# Editing a nanobody against the flagellar protein FlbD

The target is the flagellar protein FlbD from an unclassified member of Candidatus Riflebacteria, and the sequence used here may be just one domain of it. The site combines the exposed backbone of a strand, nearby glutamates, and a helical surface bearing isoleucines and basic residues.

Target sequence: MIKLARINGNPFYLNAELIEQIESSPDTVITLHTGKTVMVANSIQQVIHKIVCYKRRIHTHRIRRKKASGTVA

Starting nanobody: QVQLVESGGGLVQAGGSLRLSCGASGTGVSILRGGWYRQASGKQRELVASIDSYGRTYYADSVKGRFTISRDNAKNTVYLQMNSLKPEDTAVYYCKAVLINEYSLRGYWGQGTQVTVSS

Co-folded model of the target and the binder:
Amino acid sequence: MIKLARINGNPFYLNAELIEQIESSPDTVITLHTGKTVMVANSIQQVIHKIVCYKRRIHTHRIRRKKASGTVA
Amino acid sequence: QVQLVESGGGLVQAGGSLRLSCGASGTGVSILRGGWYRQASGKQRELVASIDSYGRTYYADSVKGRFTISRDNAKNTVYLQMNSLKPEDTAVYYCKAVLINEYSLRGYWGQGTQVTVSS
Repeated sequence: MIKLARINGNPFYLNAELIEQIESSPDTVITLHTGKTVMVANSIQQVIHKIVCYKRRIHTHRIRRKKASGTVA
Repeated sequence: QVQLVESGGGLVQAGGSLRLSCGASGTGVSILRGGWYRQASGKQRELVASIDSYGRTYYADSVKGRFTISRDNAKNTVYLQMNSLKPEDTAVYYCKAVLINEYSLRGYWGQGTQVTVSS
């Protein structure tokens, strides 16, 4: 699940696996595999960033902090 | 430009095998999830197999046990191994993938590759 904001500012959670397309026109519009669309206040880059971070957490691979990870993880 | 390129189709005798490949191209592009569809002459396009971002797979009942979908993230490629092919598998096979890069997320279709299984 990724946390997004509706156009009115209200937060909601979306399963990133449902997302088929993201476009800006001029607001960010998310199209789901069902054809349903959701307009969000987030920028397209913010949504993509959240998807990438979500995917990394699923695979249990995380970017470790460089100073704290003097050992290979 | 972002593209899906299919390969591996052709003519094969019944009982034979083919391996289809679907490569994604484009700067910074990766496959989020993918699948294979087929369309026989005069019929609607049907989902054959899919693989999600977790690696979970789905197969149509008509191909279970004979077809295997897989992916190679390093090569940005989705594969369909088709074994024990039957004349009923004759169709145009289409790759579909949801691709992601720094600026976009979008589903794309390949142009299709013909698979013909002769008896």

Residues are numbered sequentially along each chain, not by an antibody scheme. Every structure and outcome below comes from structure prediction, so the effects on binding are plausible estimates rather than measurements.

All three binding loops of the starting nanobody meet the target. In CDR1, Arg33 forms a salt bridge with target Glu17 and hydrogen bonds to the backbone there. In CDR2, Ser53 and Tyr54 also contact target Glu17. In CDR3, Lys96 pairs with target Glu20, Ile100 rests on target Ile48 and Ile51, and Leu105 through Gly107 run alongside the target strand.

Each variant is made from, and compared with, the best design so far, called the incumbent.

## 1. Positions 96, 100 and 104

With asparagine in place of Lys96, phenylalanine in place of Ile100 and tyrosine in place of Ser104, the variant ranks lower than the starting design. The prediction cannot place it reliably, so its new contacts are unknown.

Neutral asparagine cannot reproduce the lysine's salt bridge to target Glu20, and the aromatic rings may crowd the surface around target Ile48. Any of the edits could be responsible, and none is kept.

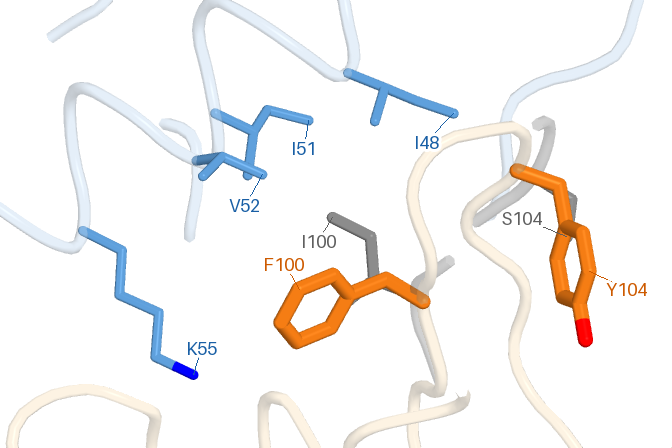
Phenylalanine in place of Ile100 and tyrosine in place of Ser104 are overlaid on the earlier pose, with old side chains gray, new ones orange, and target Ile48, Ile51, Val52 and Lys55 blue. In every panel, a dashed line is a polar contact in that particular model; some don't hold up in repeat predictions, and the text doesn't count them.

## 2. Positions 101 and 107

Serine in place of Asn101, together with alanine in place of Gly107, comes out ahead in the prediction. Position 101 only grazes target Ile48, before and after. Ala107 keeps the backbone hydrogen bond to target Glu20 and now also packs against that residue.

A methyl group can fill a small gap, and alanine is less flexible than glycine, so it may steady the strand pairing, although its effect is not isolated. Elsewhere, binder Tyr103 settles against target Gln45, and binder Arg56 approaches the like-charged target Arg62. Both edits enter the new incumbent.

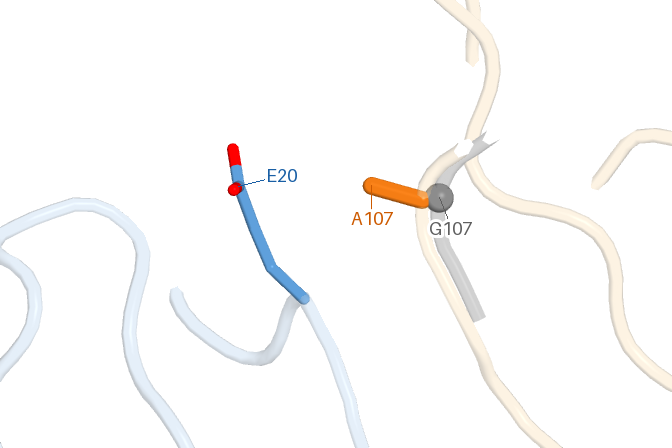
Alanine in place of Gly107 is shown with target Glu20.

## 3. Position 105

Valine in place of Leu105 is expected to hurt. Leucine lies across target Ile19, Glu20, Gln21 and Ile22. Valine preserves the backbone hydrogen bond to Ile22, but its packing shrinks to that residue alone, suggesting that it is too short or branches too early to cover the strand.

Binder Arg33 also rearranges, trading its salt bridge with target Glu17 for one with Glu20 and losing a hydrogen bond to the backbone of target Ala16. Leucine stays.

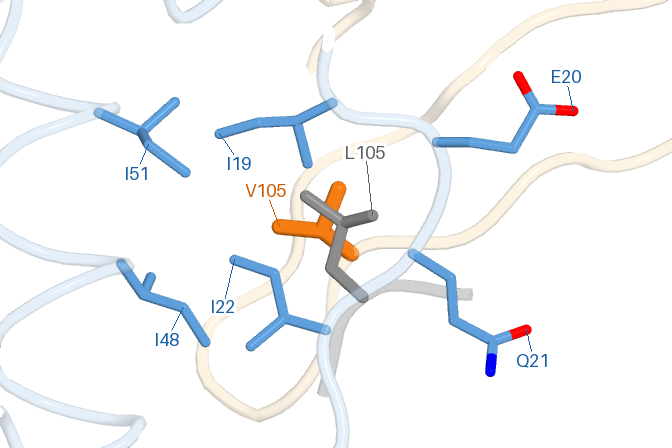
Valine in place of Leu105 appears beside target Ile19 through Ile22, Ile48 and Ile51.

## 4. Positions 33, 56 and 106

The variant with proline in place of Arg33, glutamine in place of Arg56 and lysine in place of Arg106 ranks far lower. No dependable binding arrangement emerges.

In the incumbent, Arg33 pairs with target Glu17 and hydrogen bonds to the backbone of target Ala16, Glu17 and Ile19. Proline has neither a charge nor a hydrogen bond donor, making it the likeliest cause. The other edits remove a positive charge near target Arg62 and alter a side chain resting on target Gln21, with effects that cannot be separated. All are discarded.

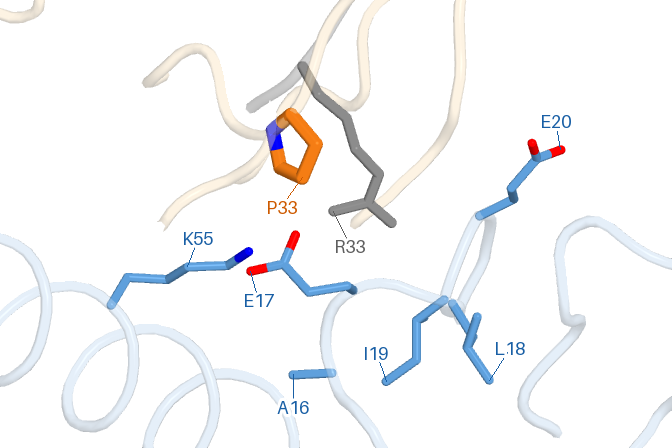
Proline in place of Arg33 is drawn with target Ala16 through Glu20 and Lys55.

## 5. Position 105

Isoleucine in place of Leu105 is predicted to destabilize the complex severely. It retains the backbone bond to target Ile22 and the packing against Ile19 and Ile22, but leaves target Glu20 and Gln21 for Ile48 and Ile51 on the helix. Binder Ser53 loses contact with target Lys55, as does binder Tyr103 with target Gln45.

Leucine and isoleucine are equal in size, so shape is the probable issue. Like valine, isoleucine branches at the carbon next to the backbone, which may prevent it from lying along the strand as leucine does. The incumbent stands.

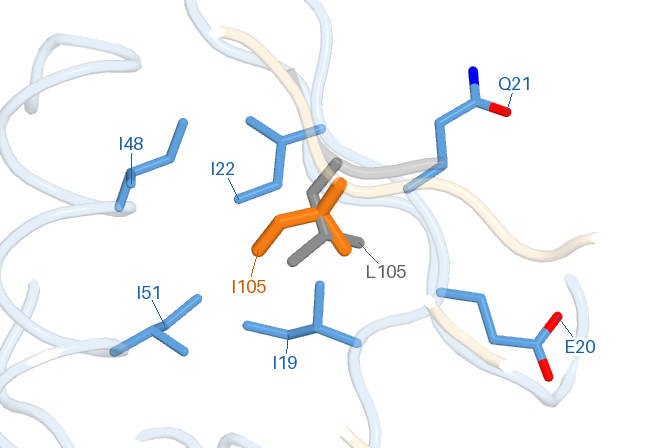
Isoleucine in place of Leu105 is shown among target Ile19 through Ile22, Ile48 and Ile51.

## 6. Positions 29, 54 and 105

Alanine in place of Val29, glutamate in place of Tyr54 and valine in place of Leu105 together come out behind in the prediction. Position 29 has no consistent target contact in either form.

Binder Tyr54 packs against target Glu17, Tyr54 and Ile58 and hydrogen bonds to that target tyrosine. Glutamate keeps only the Ile58 contact, adding a hydrogen bond with target Arg62 that involves backbone. Val105 again packs only against target Ile22. Since that valine ranks lower by itself, the cost of losing the aromatic ring is uncertain. Nothing is carried forward.

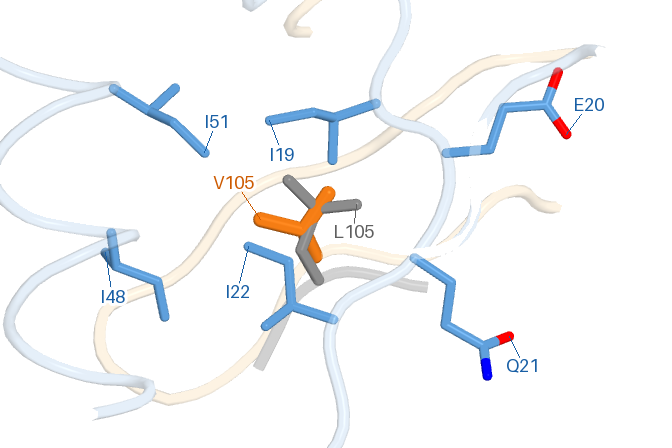
Valine in place of Leu105 is pictured with target Ile19 through Ile22, Ile48 and Ile51.

## 7. Positions 98, 101 and 107

With proline in place of Val98, asparagine in place of Ser101 and glycine in place of Ala107, the variant falls far behind in the prediction. Its position on the target is unresolved.

The edits at 101 and 107 undo variant 2, giving up the alanine methyl beside target Glu20. Binder Val98 also packs against that glutamate, and proline could distort the backbone at the base of CDR3. The reversal probably explains some of the loss, with proline perhaps adding more. The incumbent is unchanged.

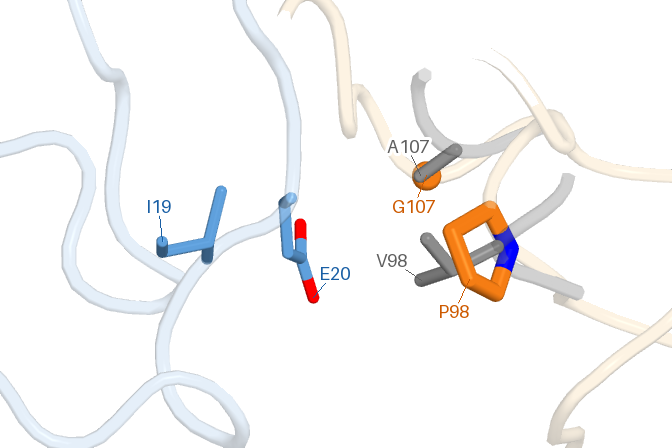
Proline in place of Val98 and glycine in place of Ala107 are overlaid on the earlier pose beside target Ile19 and Glu20.

## 8. Positions 101, 102 and 104

Glycine in place of Ser101, lysine in place of Glu102 and methionine in place of Ser104 are jointly expected to help. These positions sit at the fringe of the interface. All brush target Ile48 before and after, and position 102 also skims target Gln45.

Methionine adds a faint contact with target Ile44, while binder Leu32 gains packing against target Lys55. Such small differences do not clearly explain the improvement, which could involve loop shape or overall charge. The three edits are carried forward together.

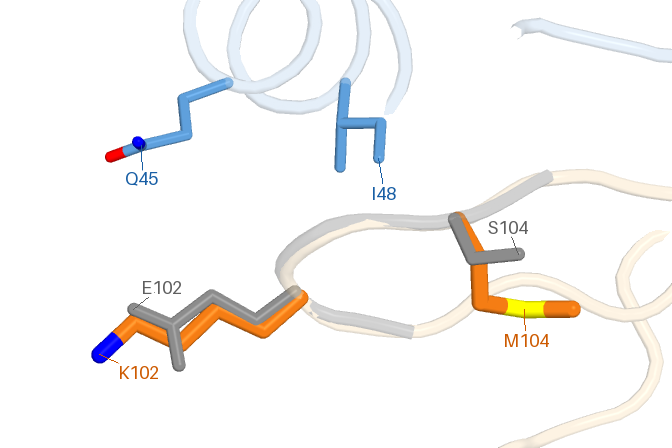
Lysine in place of Glu102 and methionine in place of Ser104 appear with target Gln45 and Ile48.

## 9. Position 33

Valine in place of Arg33 ranks far lower. This edit alone leaves the prediction without a trustworthy complex. A short hydrocarbon side chain can neither pair with target Glu17 nor donate hydrogen bonds to the surrounding backbone, which suggests that those interactions anchor the nanobody. Arginine is retained.

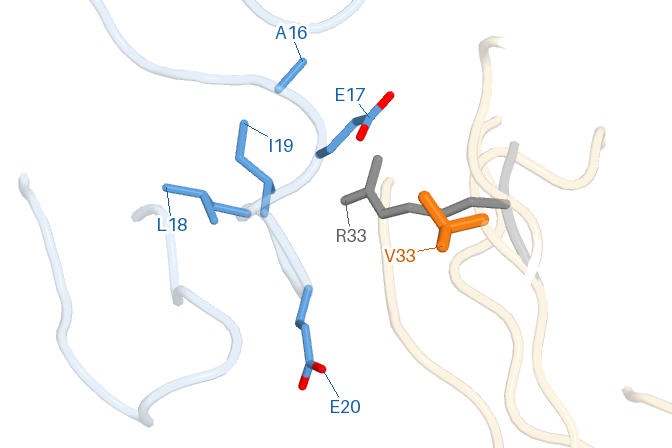
Valine in place of Arg33 is shown near target Ala16 through Glu20.

## 10. Positions 33, 103 and 105

Combining leucine in place of Arg33, aspartate in place of Tyr103 and glycine in place of Leu105 is expected to hurt badly. The variant has no reliable placement.

Leucine lacks the polar group that arginine offers target Glu17, aspartate removes the ring lying against target Gln45, and glycine leaves no side chain to cover target Ile19, Glu20 and Ile22. Variant 9 suggests that losing arginine could be enough, so little is learned about the other edits. None is adopted.

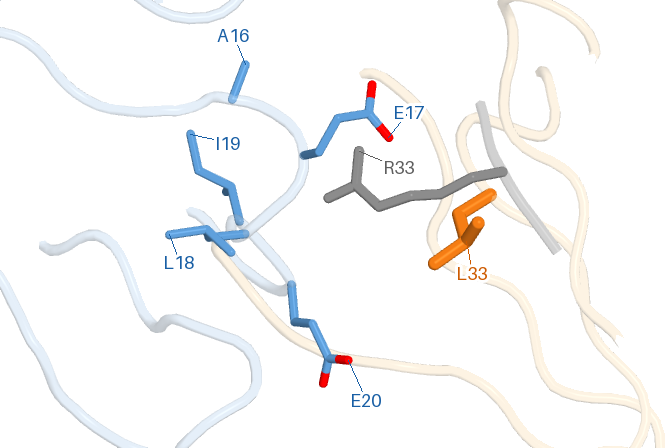
Leucine in place of Arg33 is overlaid on the earlier pose with target Ala16 through Glu20.

## 11. Positions 53 and 101

Tyrosine in place of both Ser53 and Gly101 puts the variant far behind in the prediction. How it would sit on the target is unclear.

Binder Ser53 is close enough to target Glu17 to make both side-chain and backbone hydrogen bonds, and a bulky ring may not fit there. Gly101 scarcely reaches target Ile48, but replacing it could restrict the turn of CDR3. Either edit may contribute, and both are dropped.

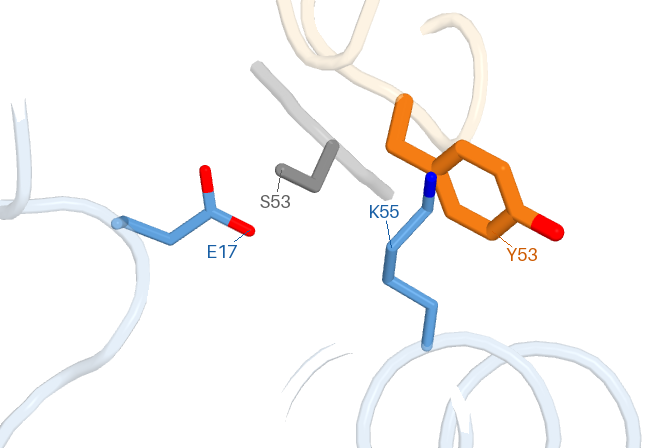
Tyrosine in place of Ser53 is drawn beside target Glu17 and Lys55.

## 12. Positions 53, 103 and 105

Tyrosine in place of Ser53, asparagine in place of Tyr103 and lysine in place of Leu105 are predicted to destabilize the complex greatly. Again, the new contacts cannot be read with confidence.

Besides possibly crowding target Glu17, the variant removes the ring beside target Gln45 and puts a charge where leucine meets the nonpolar target Ile19 and Ile22. Tyr53 is a suspect shared with variant 11, but neither variant isolates it. The incumbent remains.

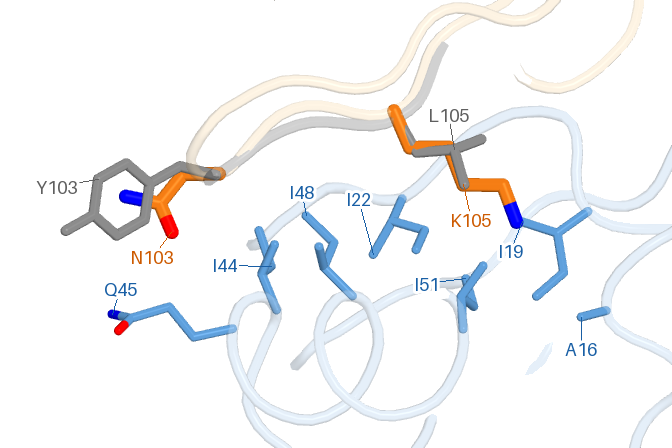
Lysine in place of Leu105 and asparagine in place of Tyr103 are overlaid on the earlier pose near target Ile19, Ile22, Gln45 and Ile48.

## 13. Position 103

Phenylalanine in place of Tyr103 ranks about level with the incumbent. Either ring rests against target Gln45, so the tyrosine hydroxyl appears to contribute little. Binder Leu32 loses a contact with target Ile51 at no evident cost. With no gain, tyrosine stays.

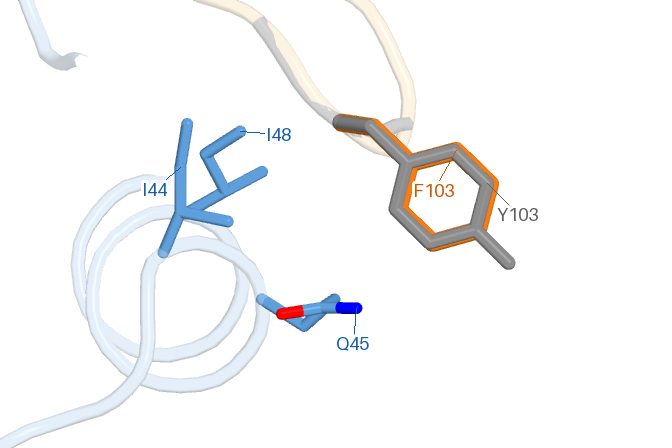
Phenylalanine in place of Tyr103 is shown with target Ile44, Gln45 and Ile48.

## 14. Position 56

Asparagine in place of Arg56 is predicted to stabilize the complex. The arginine has no persistent target contact in the incumbent, whereas asparagine lightly touches target Arg62. Nearby, binder Tyr54 gains packing against target Lys55.

In an earlier incumbent, binder Arg56 lies close to target Arg62. A shorter, neutral side chain may therefore ease repulsion and let CDR2 settle against this basic part of the helix. The edit is carried forward.

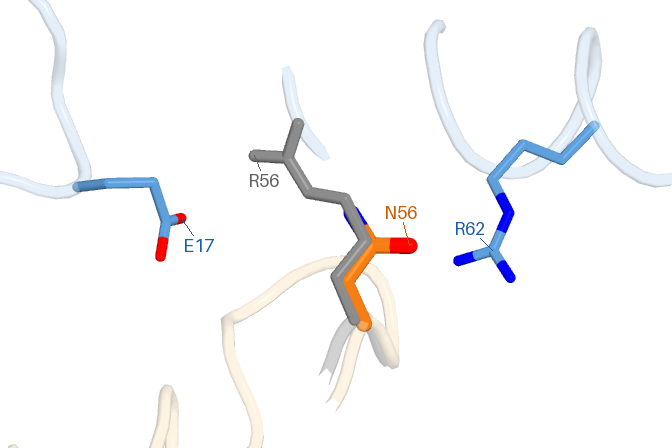
Asparagine in place of Arg56 appears with target Glu17 and Arg62.

## 15. Position 53

Aspartate in place of Ser53 ranks lower. It still touches target Glu17, but serine's hydrogen bonds give way to a close approach of negative charges. Binder Arg33 also loses its salt bridge to that glutamate. With binder Asp52 already nearby, another acid probably concentrates too much negative charge here. Serine is kept.

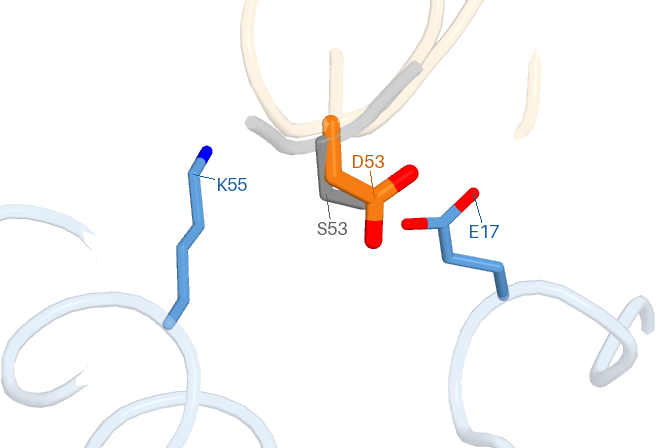
Aspartate in place of Ser53 is pictured beside target Glu17 and Lys55.

## 16. Positions 100, 103 and 106

The variant with tyrosine in place of Ile100, valine in place of Tyr103 and serine in place of Arg106 comes out far behind in the prediction. Position 100 moves from target Ile48 to Val52, the nanobody shifts, and binder Arg33 loses its hydrogen bond to the backbone of target Ala16.

Val103 still meets target Gln45, and position 106 remains marginal beside target Glu20 and Gln21. The larger side chain at 100 may drive the displacement, though the other edits cannot be excluded. The incumbent holds.

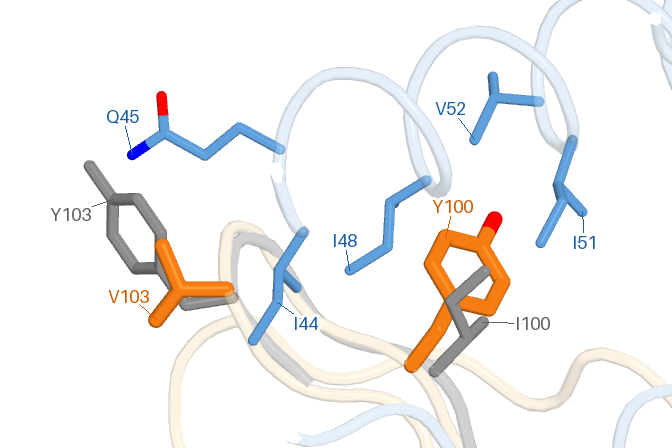
Valine in place of Tyr103 and tyrosine in place of Ile100 are drawn with target Gln45, Ile48, Ile51 and Val52.

## 17. Position 33

Serine in place of Arg33 is expected to hurt greatly. It only grazes target Glu17, and the salt bridge and hydrogen bonds to the target backbone disappear. Binder Tyr54 also loses contact with target Lys55.

New packing of binder Asp52 against target Glu17, and of binder Ile100 against target Ile51, does not compensate. Polarity alone seems insufficient without arginine's reach and charge, and the edit is rejected.

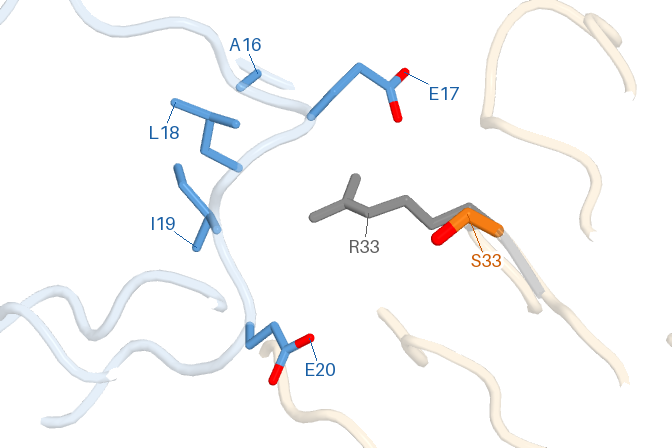
Serine in place of Arg33 is shown beside target Ala16 through Glu20.

## The resulting design

Variant 14 is the best overall, ranking far above the start with a confidently predicted interface. It carries asparagine in place of Arg56, glycine in place of Asn101, lysine in place of Glu102, methionine in place of Ser104 and alanine in place of Gly107.

Final sequence: QVQLVESGGGLVQAGGSLRLSCGASGTGVSILRGGWYRQASGKQRELVASIDSYGNTYYADSVKGRFTISRDNAKNTVYLQMNSLKPEDTAVYYCKAVLIGKYMLRAYWGQGTQVTVSS

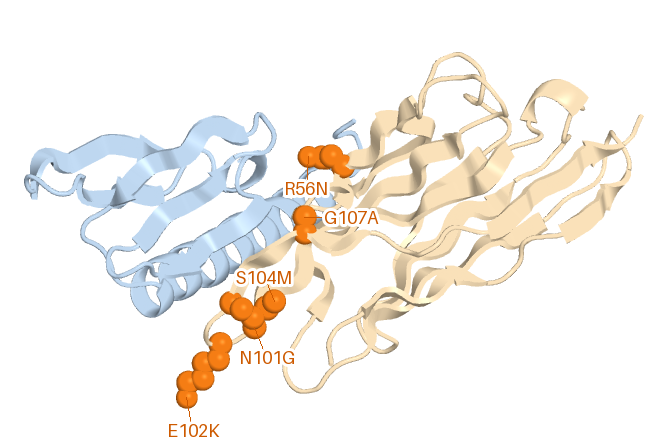
The whole final complex is shown with the target pale blue, the binder pale orange, and side chains that differ from the start as orange spheres.

## What this target wants from a binder

Around target Glu17, the predictions favor arginine at binder position 33, supplying a salt bridge and hydrogen bonds to the target backbone, with a small, neutral serine at 53. Along the target strand, they favor backbone pairing through binder Leu105 and Ala107, with Lys96 opposite the charge of target Glu20.

On the target's helical surface, the modelled packing comes from binder Leu32, Tyr54, Ile100 and position 103, where tyrosine and phenylalanine fare alike. Neutral asparagine is preferred to arginine at binder position 56, near target Arg62. Binder Gly101, Lys102 and Met104 are supported only as a group, and Ala107 only as part of a pair of edits.

The predictions argue most clearly against replacing binder Arg33 with a short, uncharged residue, putting valine or isoleucine at 105, or adding an acid at 53. Bulky rings at 53 and 100 also look unfavorable, although that evidence comes only from combined edits.